Fitting an antibody to the strands of YqfC

Exposed beta strands pose a mixed chemical problem for an antibody. Greasy side chains lie beside charged ones, and backbone groups give up their water willingly only when offered another partner. The target here, the sporulation protein YqfC from Candidatus Epulonipiscium sp., presented such a surface, and the binder was an antibody Fv.

Target sequence: MRRKKRVVPKPETSQEVKKKMANWFEIPKEVVLDLPVLTLMGQEEIHIENYKGMIEYNEERMRVSTTCGILKIEGRGLHLKMMTTENLIITGTLLRIEYMG

Starting design: VH: DVQLQESGPSLVKPSQTLSLTCSVTGDSDSVNAVSWIRKFPGNRLEYMGYVDNGDDTYYNPSLKSRISITRDTSKNQYYLDLNSVTTEDTATYYCANLELEYWGQGTLVTVSA VL: DIVLTQSPATLSVTPGNSVSLSCRASQSIIILLHWYQQKSHESPRLLIKFASESVSGIPSRFSGSGSGTDFTLSINSVETEDFGMYFCQQGLSTPYTFGGGTKLEIK

In silico complex, binder last:
């Protein structure tokens, strides 16, 4: 990560993250609860919340249905680290993430 | 609330192309793709494939050389073409959303000389 | 393809009794197992998704359990409207596949 002094690229504090989360509460909860939420940890892990289903699952490609369309994840060594009715965690070398449509 | 309905001929001769239409009404914007599924006599279900809202398709390898799934965005209609049918293609054909949550009523297609 | 094996093929039951239907996958499908009911002349009706998640509008007497390769649909106190075919379906990867079905019939 490149820094410094440039406030925009500075790491966010916990309170700054919470303020961004609070701005989301101005959006109707009905809309926010419908949306998939994608969280990337570097190029090695992606957490997907509020998915609708799985379409394709192998070490090079995963396709996930969401309310925003079909999400395609491409990479190498892709594995499902965790899956619940609401959440997916995919690990591996993540190369491309795109919505189809 | 999404409604799907199949339409097309109920009788097709061997070697012809089976062509069906799926009409989607209601909350059609929530449908990412339309799937086709068939149920053979004897209660065996087979997933045939889908077309998504970007016109990408998936076809079951068992049907790949014979199947085409397309759509008309202006009509919210989705089409199944199955070429070179035989009596073994006799089945009830369904369209559904990608997650197989909403299904049409099904249409029986008989392939007979 | 992922093969789903349902057992028993036919299950005869007196209304009021409870039953369990089995679905076994040829490889792990994690929790991506869905259950359907299909009555004569009707389309399949989704009962349970993700092995155990309830579906809106489905009676609470239907429940699902399992993960990996072994899954169970339970019907607590079968009612007369429950008779028909039951299918499991794997939703992990296309082509999606279905079990051969269990016919639930009156004893």
């Amino acid at each position: 990560m490149r820094r410094k002094k440039r406030v925009v690229p500075k790491p966010e504090t916990s309170q700054e993250v919470k303020k961004k989360m609070a701005n989301w509460f101005e959006i109707p909860k009905e809309v926010v609860l419908d949306l998939p939420v994608l969280t990337l940890m570097g190029q090695e892990e992606i957490h997907i919340e509020n998915y609708k289903g799985m379409i394709e699952y192998n070490e090079e490609r995963m396709r996930v249905s969401t309310t925003c369309g079909i999400l395609k994840i491409e990479g190498r060594g892709l594995h499902l680290k965790m899956m619940t009715t609401e959440n997916l965690i995919i690990t591996g070398t993540l190369l491309r993430i795109e919505y189809m449509g | 609330d999404v409604q799907l309905q199949e339409s097309g001929p109920s009788l097709v001769k061997p070697s012809q192309t089976l062509s069906l239409t799926c009409s989607v009404t209601g909350d059609s914007d929530s449908v990412n793709a339309v799937s086709w599924i068939r149920k053979f006599p004897g209660n065996r279900l087979e997933y045939m494939g889908y077309v998504d809202n970007g016109d990408d398709t998936y076809y079951n390898p068992s049907l790949k050389s014979r199947i085409s799934i397309t759509r008309d965005t202006s009509k919210n209609q989705y089409y199944l073409d199955l070429n070179s049918v035989t009596t073994e293609d006799t089945a009830t054909y369904y369209c559904a959303n990608l997650e197989l949550e909403y299904w049409g009523q099904g249409t029986l297609v008989t392939v007979s000389a | 393809d992922i093969v789903l094996t349902q057992s028993p093929a036919t299950l005869s039951v007196t209304p009021g009794n409870s039953v369990s239907l089995s679905c076994r996958a040829s490889q792990s499908i994690i929790i991506l197992l869905h259950w359907y009911q299909q009555k004569s002349h009707e389309s399949p009706r989704l009962l349970i998704k993700f092995a155990s998640e309830s579906v809106s509008g489905i009676p609470s007497r239907f429940s699902g359990s399992g993960s990996g390769t072994d899954f169970t649909l339970s019907i607590n106190s079968v009612e007369t409207e429950d008779f028909g075919m039951y299918f499991c379906q794997q939703g992990l990867s296309t082509p999606y596949t279905f079990g051969g079905g269990t016919k639930l019939e009156i004893k």

Every structure and binding effect described here was computed, not measured. Numbering runs sequentially along each chain rather than following an antibody scheme. Binder residues are marked VH or VL, and unmarked residues belong to the target.

The first step was VL L32A, in CDR-L1, where the leucine rested against Met54 and Met83. With this change, predicted binding came out stronger than for the starting design. Alanine kept only Met83, but VL Phe50 now reached that methionine too, VL Ser93 hydrogen-bonded to the Tyr57 backbone, and VL Thr94 packed against Ile55. VH Asp52 lost its salt bridge to Arg63. The smaller side chain probably let neighbouring loops settle closer, and this became the best design so far.

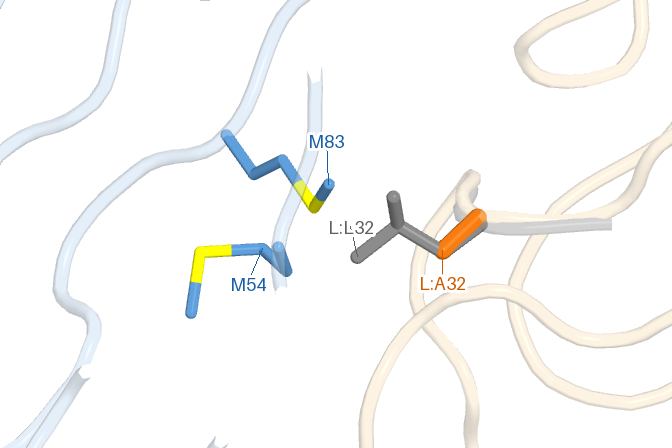
VL L32A beside Met54 and Met83, with the old side chain gray, the new one orange and target residues blue. In every panel, a dashed line is a polar contact in that particular model; the text goes by what most predictions agree on, which may be fewer bonds.

Next came VL Y96L in CDR-L3, replacing a tyrosine that hydrogen-bonded to the Met54 backbone. The modelled hold on the target was looser than for the best design so far. Leucine only grazed Ile55, and VH Asn32 lost its hydrogen bonds to Ser65 and Thr66, although new salt bridges formed elsewhere. Losing the ring, its hydroxyl or both may have shifted the fit. Tyrosine stayed.

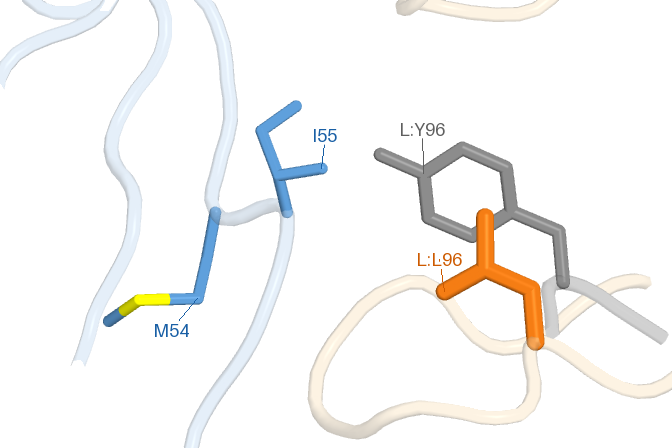
VL Y96L near Met54 and Ile55.

VL F50V/S93L replaced the CDR-L2 phenylalanine lying against Tyr51, Met83 and Thr85, along with the serine bonded to the Tyr57 backbone. Given this pair, the antibody was predicted to bind far worse, and no reliable bound arrangement emerged. Valine plausibly could not cover what the ring had, but the leucine may share the blame. Both were dropped.

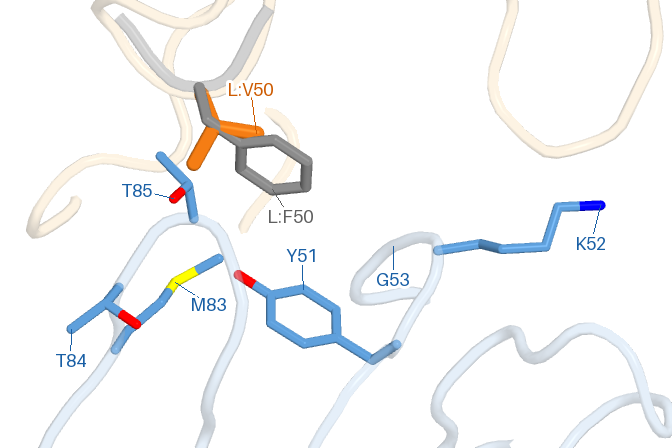
VL F50V with Tyr51, Gly53, Met83 and nearby target residues.

VH D52F and VL I31K were tried together. The CDR-H2 aspartate had touched Ile70, and the CDR-L1 isoleucine Met83 and Thr84. The computed effect on binding was strongly negative, leaving no trustworthy complex to inspect. A bulky ring near Ile70 or a charge against Met83 could each have been responsible, and neither was kept.

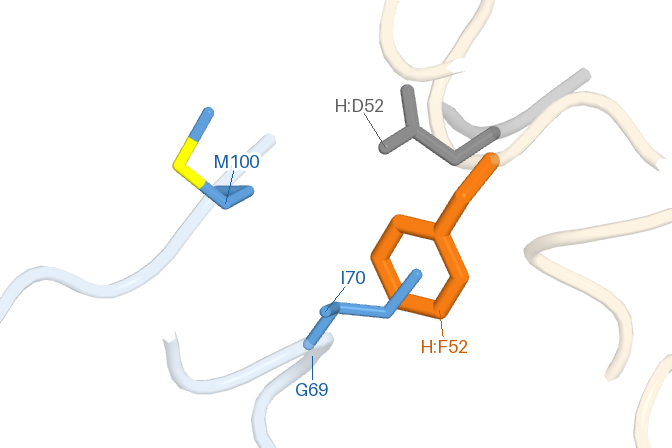
VH D52F laid onto the earlier design's pose, near Gly69, Ile70 and Met100.

In VL I30F/Y96F, the outgoing isoleucine touched Leu80 and Met83, while the tyrosine bonded to the Met54 backbone. The pair was expected to strengthen the complex. VL Phe30 kept both contacts and added Tyr57, and VL Phe96 traded the hydrogen bond for packing against Ile55. Both rings thus met hydrophobic partners, though their separate contributions were unknown. Set beside VL Y96L, this suggested that the ring there mattered more than the hydroxyl. Both changes were carried forward.

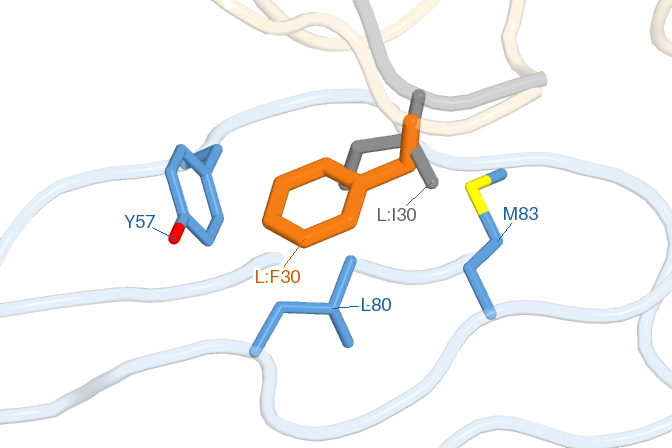
VL I30F beside Tyr57, Leu80 and Met83.

VL S93D/T94V altered adjacent CDR-L3 residues. The serine lay against Glu56 and Tyr57, bonding to the latter's backbone. The threonine packed on Ile55 and hydrogen-bonded to its backbone through both main chain and side chain. Modelling suggested that the binder gained affinity. Aspartate preserved the serine's contacts, and valine kept the packing and the main-chain bond, while VH Tyr50 lost its hydrogen bond to Arg63. The contacts did not readily explain the gain. This became the best design so far.

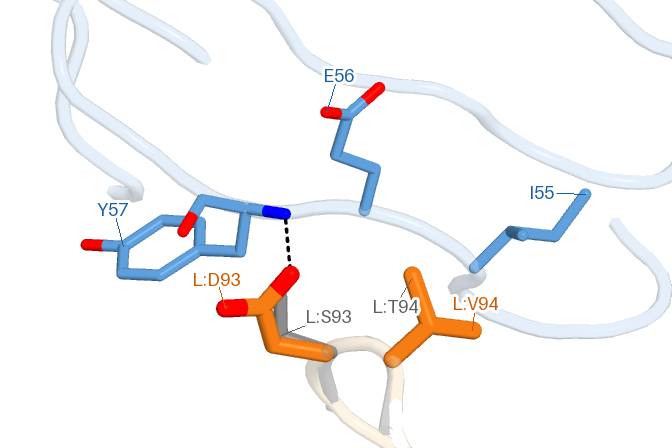
VL S93D/T94V alongside Ile55, Glu56 and Tyr57.

The following step combined VH L98T, at a CDR-H3 leucine touching Ile55 and Ile70, with VL F96P, at the ring against Ile55. Predicted binding came out weaker. Threonine no longer reached Ile70, and proline made no lasting contact with the target. Both changes thinned the hydrophobic cover over these isoleucines, which probably accounted for the loss. The pair was set aside.

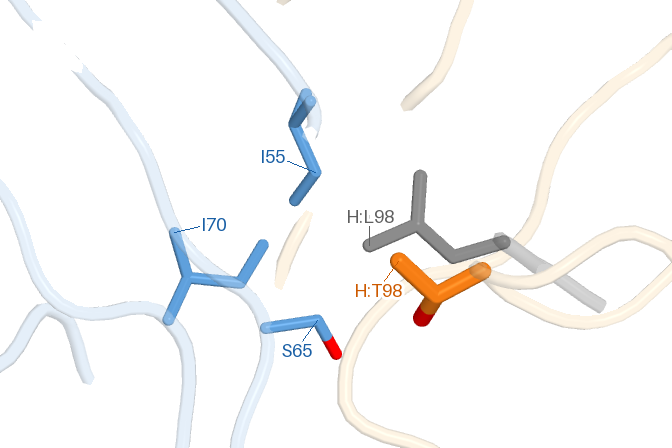
VH L98T near Ile55, Ser65 and Ile70.

VL V55M changed a CDR-L2 valine that had no stable contact with the target. The computed hold was neither appreciably tighter nor looser. Methionine found no partner either, and although VL Glu53 slipped off Thr85, the position seemed too remote to matter much. Valine remained.

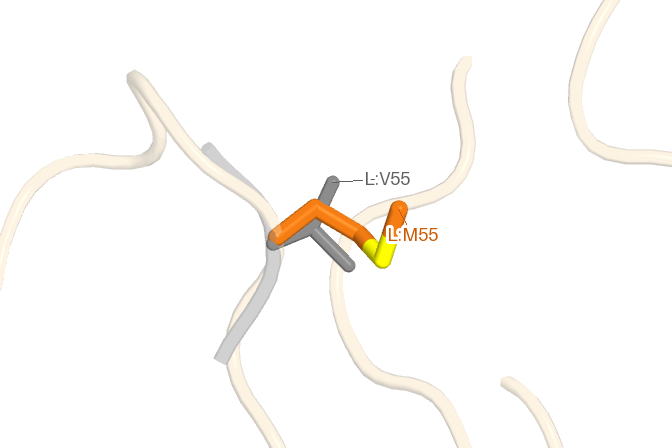
VL V55M, with no target residue close enough to be drawn.

VH Y50F and VL F50W swapped one aromatic for another on each chain. The tyrosine had rested on Ile55, and the phenylalanine on Tyr51, Gly53 and Met83. So altered, the antibody was predicted to bind worse. Both new rings kept those partners, and tryptophan added Thr85 as VL Glu53 lost it. The contacts gave no clear reason, though the larger ring may have fitted awkwardly. Neither change was retained.

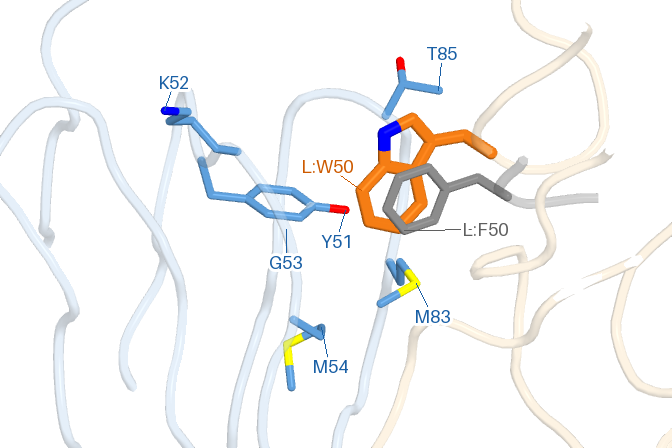
VL F50W among target residues including Tyr51, Gly53, Met83 and Thr85.

VL L92P replaced the CDR-L3 leucine packed against Met54 and Tyr57. The modelled effect on binding was strongly negative. Proline kept only Tyr57, and other contacts went too: VL Phe50 with Met83, VL Glu53 with Thr85, and VL Asp93 with Glu56. Proline restricts the backbone and lacks an amide hydrogen, so it may have distorted the loop running along the target's strand. Leucine stayed.

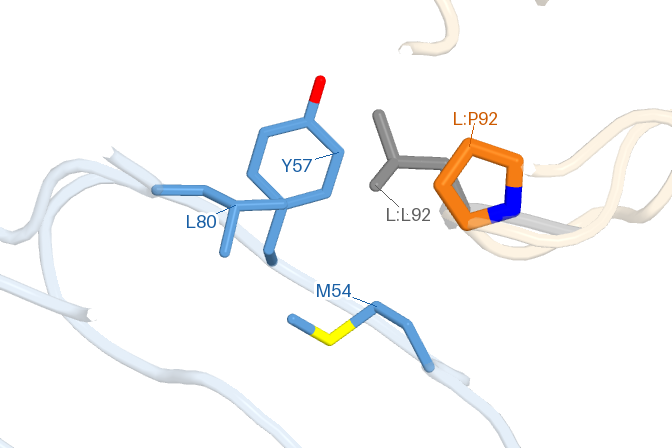
VL L92P near Met54, Tyr57 and Leu80.

VL I31F/A32V enlarged an isoleucine touching Met83, Thr84 and Thr85 and an alanine touching Met83. These changes were expected to weaken the complex. The new residues had the same partners, but VL Phe50 lost Met83, the contact it had gained with VL L32A. That pointed to crowding around the methionine, though either change could have caused it. Both were discarded.

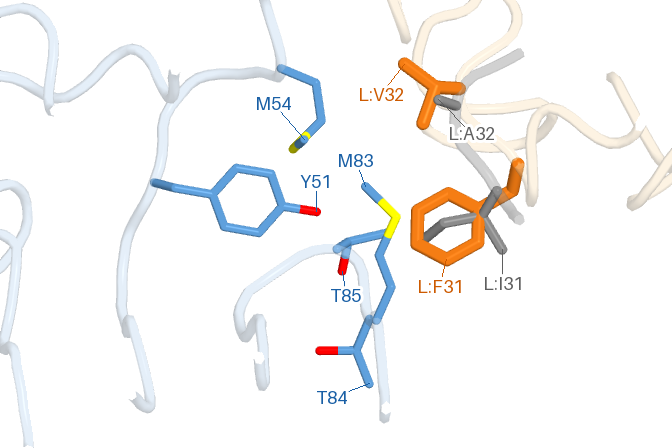
VL I31F/A32V with Met83, Thr84, Thr85 and nearby target residues.

VL V94N replaced the valine that packed on Ile55 and paired with it backbone to backbone. Modelling suggested that the binder roughly retained its affinity. Asparagine kept both interactions and added a side-chain hydrogen bond to the Ile55 backbone, as threonine once had. That bond perhaps only repaid the cost of shedding water. Valine was kept.

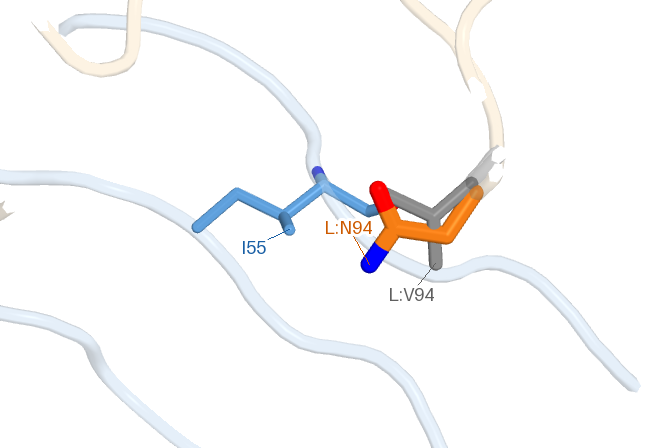
VL V94N beside Ile55.

In VL F30H/G91R, the phenylalanine had covered Tyr57, Leu80 and Met83, while the CDR-L3 glycine just brushed Met54. Predicted binding came out weaker. Histidine lost Tyr57, and arginine gained no real contact. VH Tyr50 regained Arg63, but VH Ser30 lost Lys52, VH Asn32 lost Gly69 and VL Leu92 lost Met54. A more polar ring, the arginine's bulk or both may have unsettled the fit, and the pair was dropped.

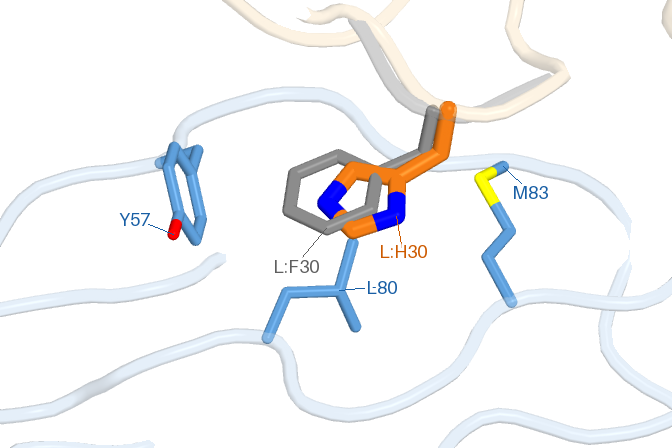
VL F30H near Tyr57, Leu80 and Met83.

VH D52W and VL A32V replaced the aspartate against Ile70 and the alanine against Met83. The computed hold was far looser, with no dependable binding pose. Both variants with an aromatic in place of VH Asp52 had now ended this way, hinting at limited room, but each carried a second change. Neither substitution was adopted.

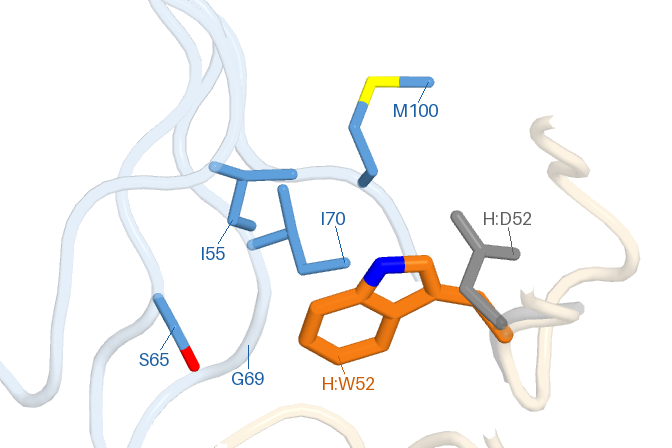
VH D52W laid onto the earlier design's pose, near Ile55, Ile70 and Met100.

VL F30D/F50E put acids in place of the ring on Tyr57, Leu80 and Met83 and the ring on Tyr51, Gly53 and Met83. Given these, the antibody was predicted to bind worse. Aspartate touched only Met83. Glutamate hydrogen-bonded to Tyr51 and lay against it and Thr85, but left Gly53 and Met83. The new bond apparently could not compensate for the lost hydrophobic packing, so both rings stayed.

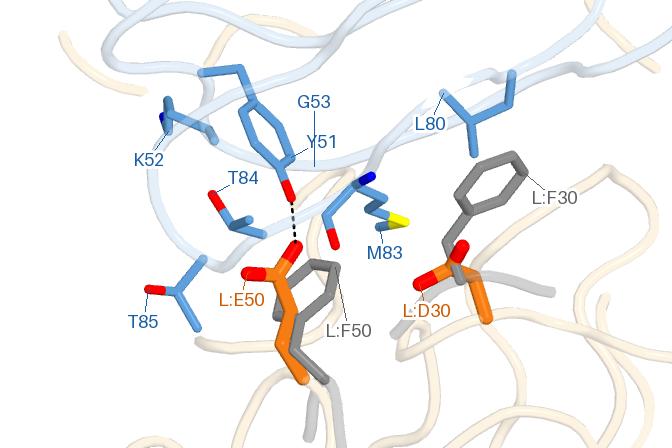
VL F30D/F50E with Tyr51, Leu80, Met83 and nearby target residues.

The best design overall carried VL I30F/L32A/S93D/T94V/Y96F, with VH unchanged. It was predicted to bind far better than the starting design, and its interface was modelled with confidence.

Final design: VH: DVQLQESGPSLVKPSQTLSLTCSVTGDSDSVNAVSWIRKFPGNRLEYMGYVDNGDDTYYNPSLKSRISITRDTSKNQYYLDLNSVTTEDTATYYCANLELEYWGQGTLVTVSA VL: DIVLTQSPATLSVTPGNSVSLSCRASQSIFIALHWYQQKSHESPRLLIKFASESVSGIPSRFSGSGSGTDFTLSINSVETEDFGMYFCQQGLDVPFTFGGGTKLEIK

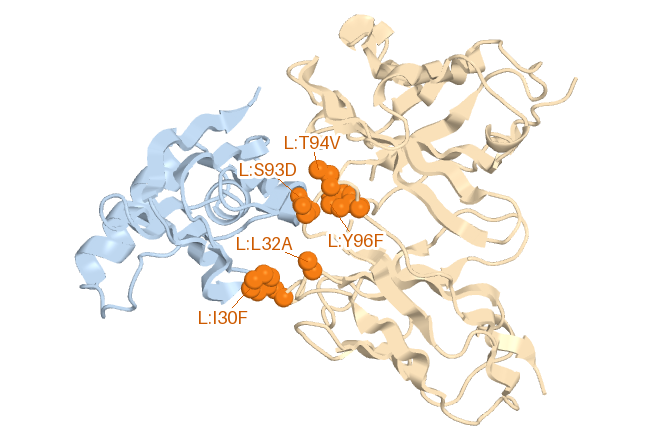
The final complex, with the target pale blue, the binder pale orange and side chains that differ from the start as orange spheres.

The predictions favored well-fitted hydrophobic cover for this target. Around Met83 and its neighbours Tyr51, Tyr57 and Leu80, that meant phenylalanines at VL 30 and 50, isoleucine at VL 31 and a small alanine at VL 32. Along the strand from Met54 to Tyr57, they favored leucine at VL 92, phenylalanine at VL 96 and leucine at VH 98, with VH Tyr50 also resting on Ile55. VL Asp93 bonded to the Tyr57 backbone, and VL 94 paired with the Ile55 main chain, accepting valine or asparagine about equally. VH Ser30, Asn32 and Glu99 supplied polar contacts around Lys52, Ser65 and Thr66, though they were never varied.

The predictions most clearly disfavored proline at VL 92 and leucine at VL 96. On the weaker evidence of paired changes, they also argued against charge or extra bulk around Met83, less hydrophobic cover over Ile55 and Ile70, and large aromatics at VH 52.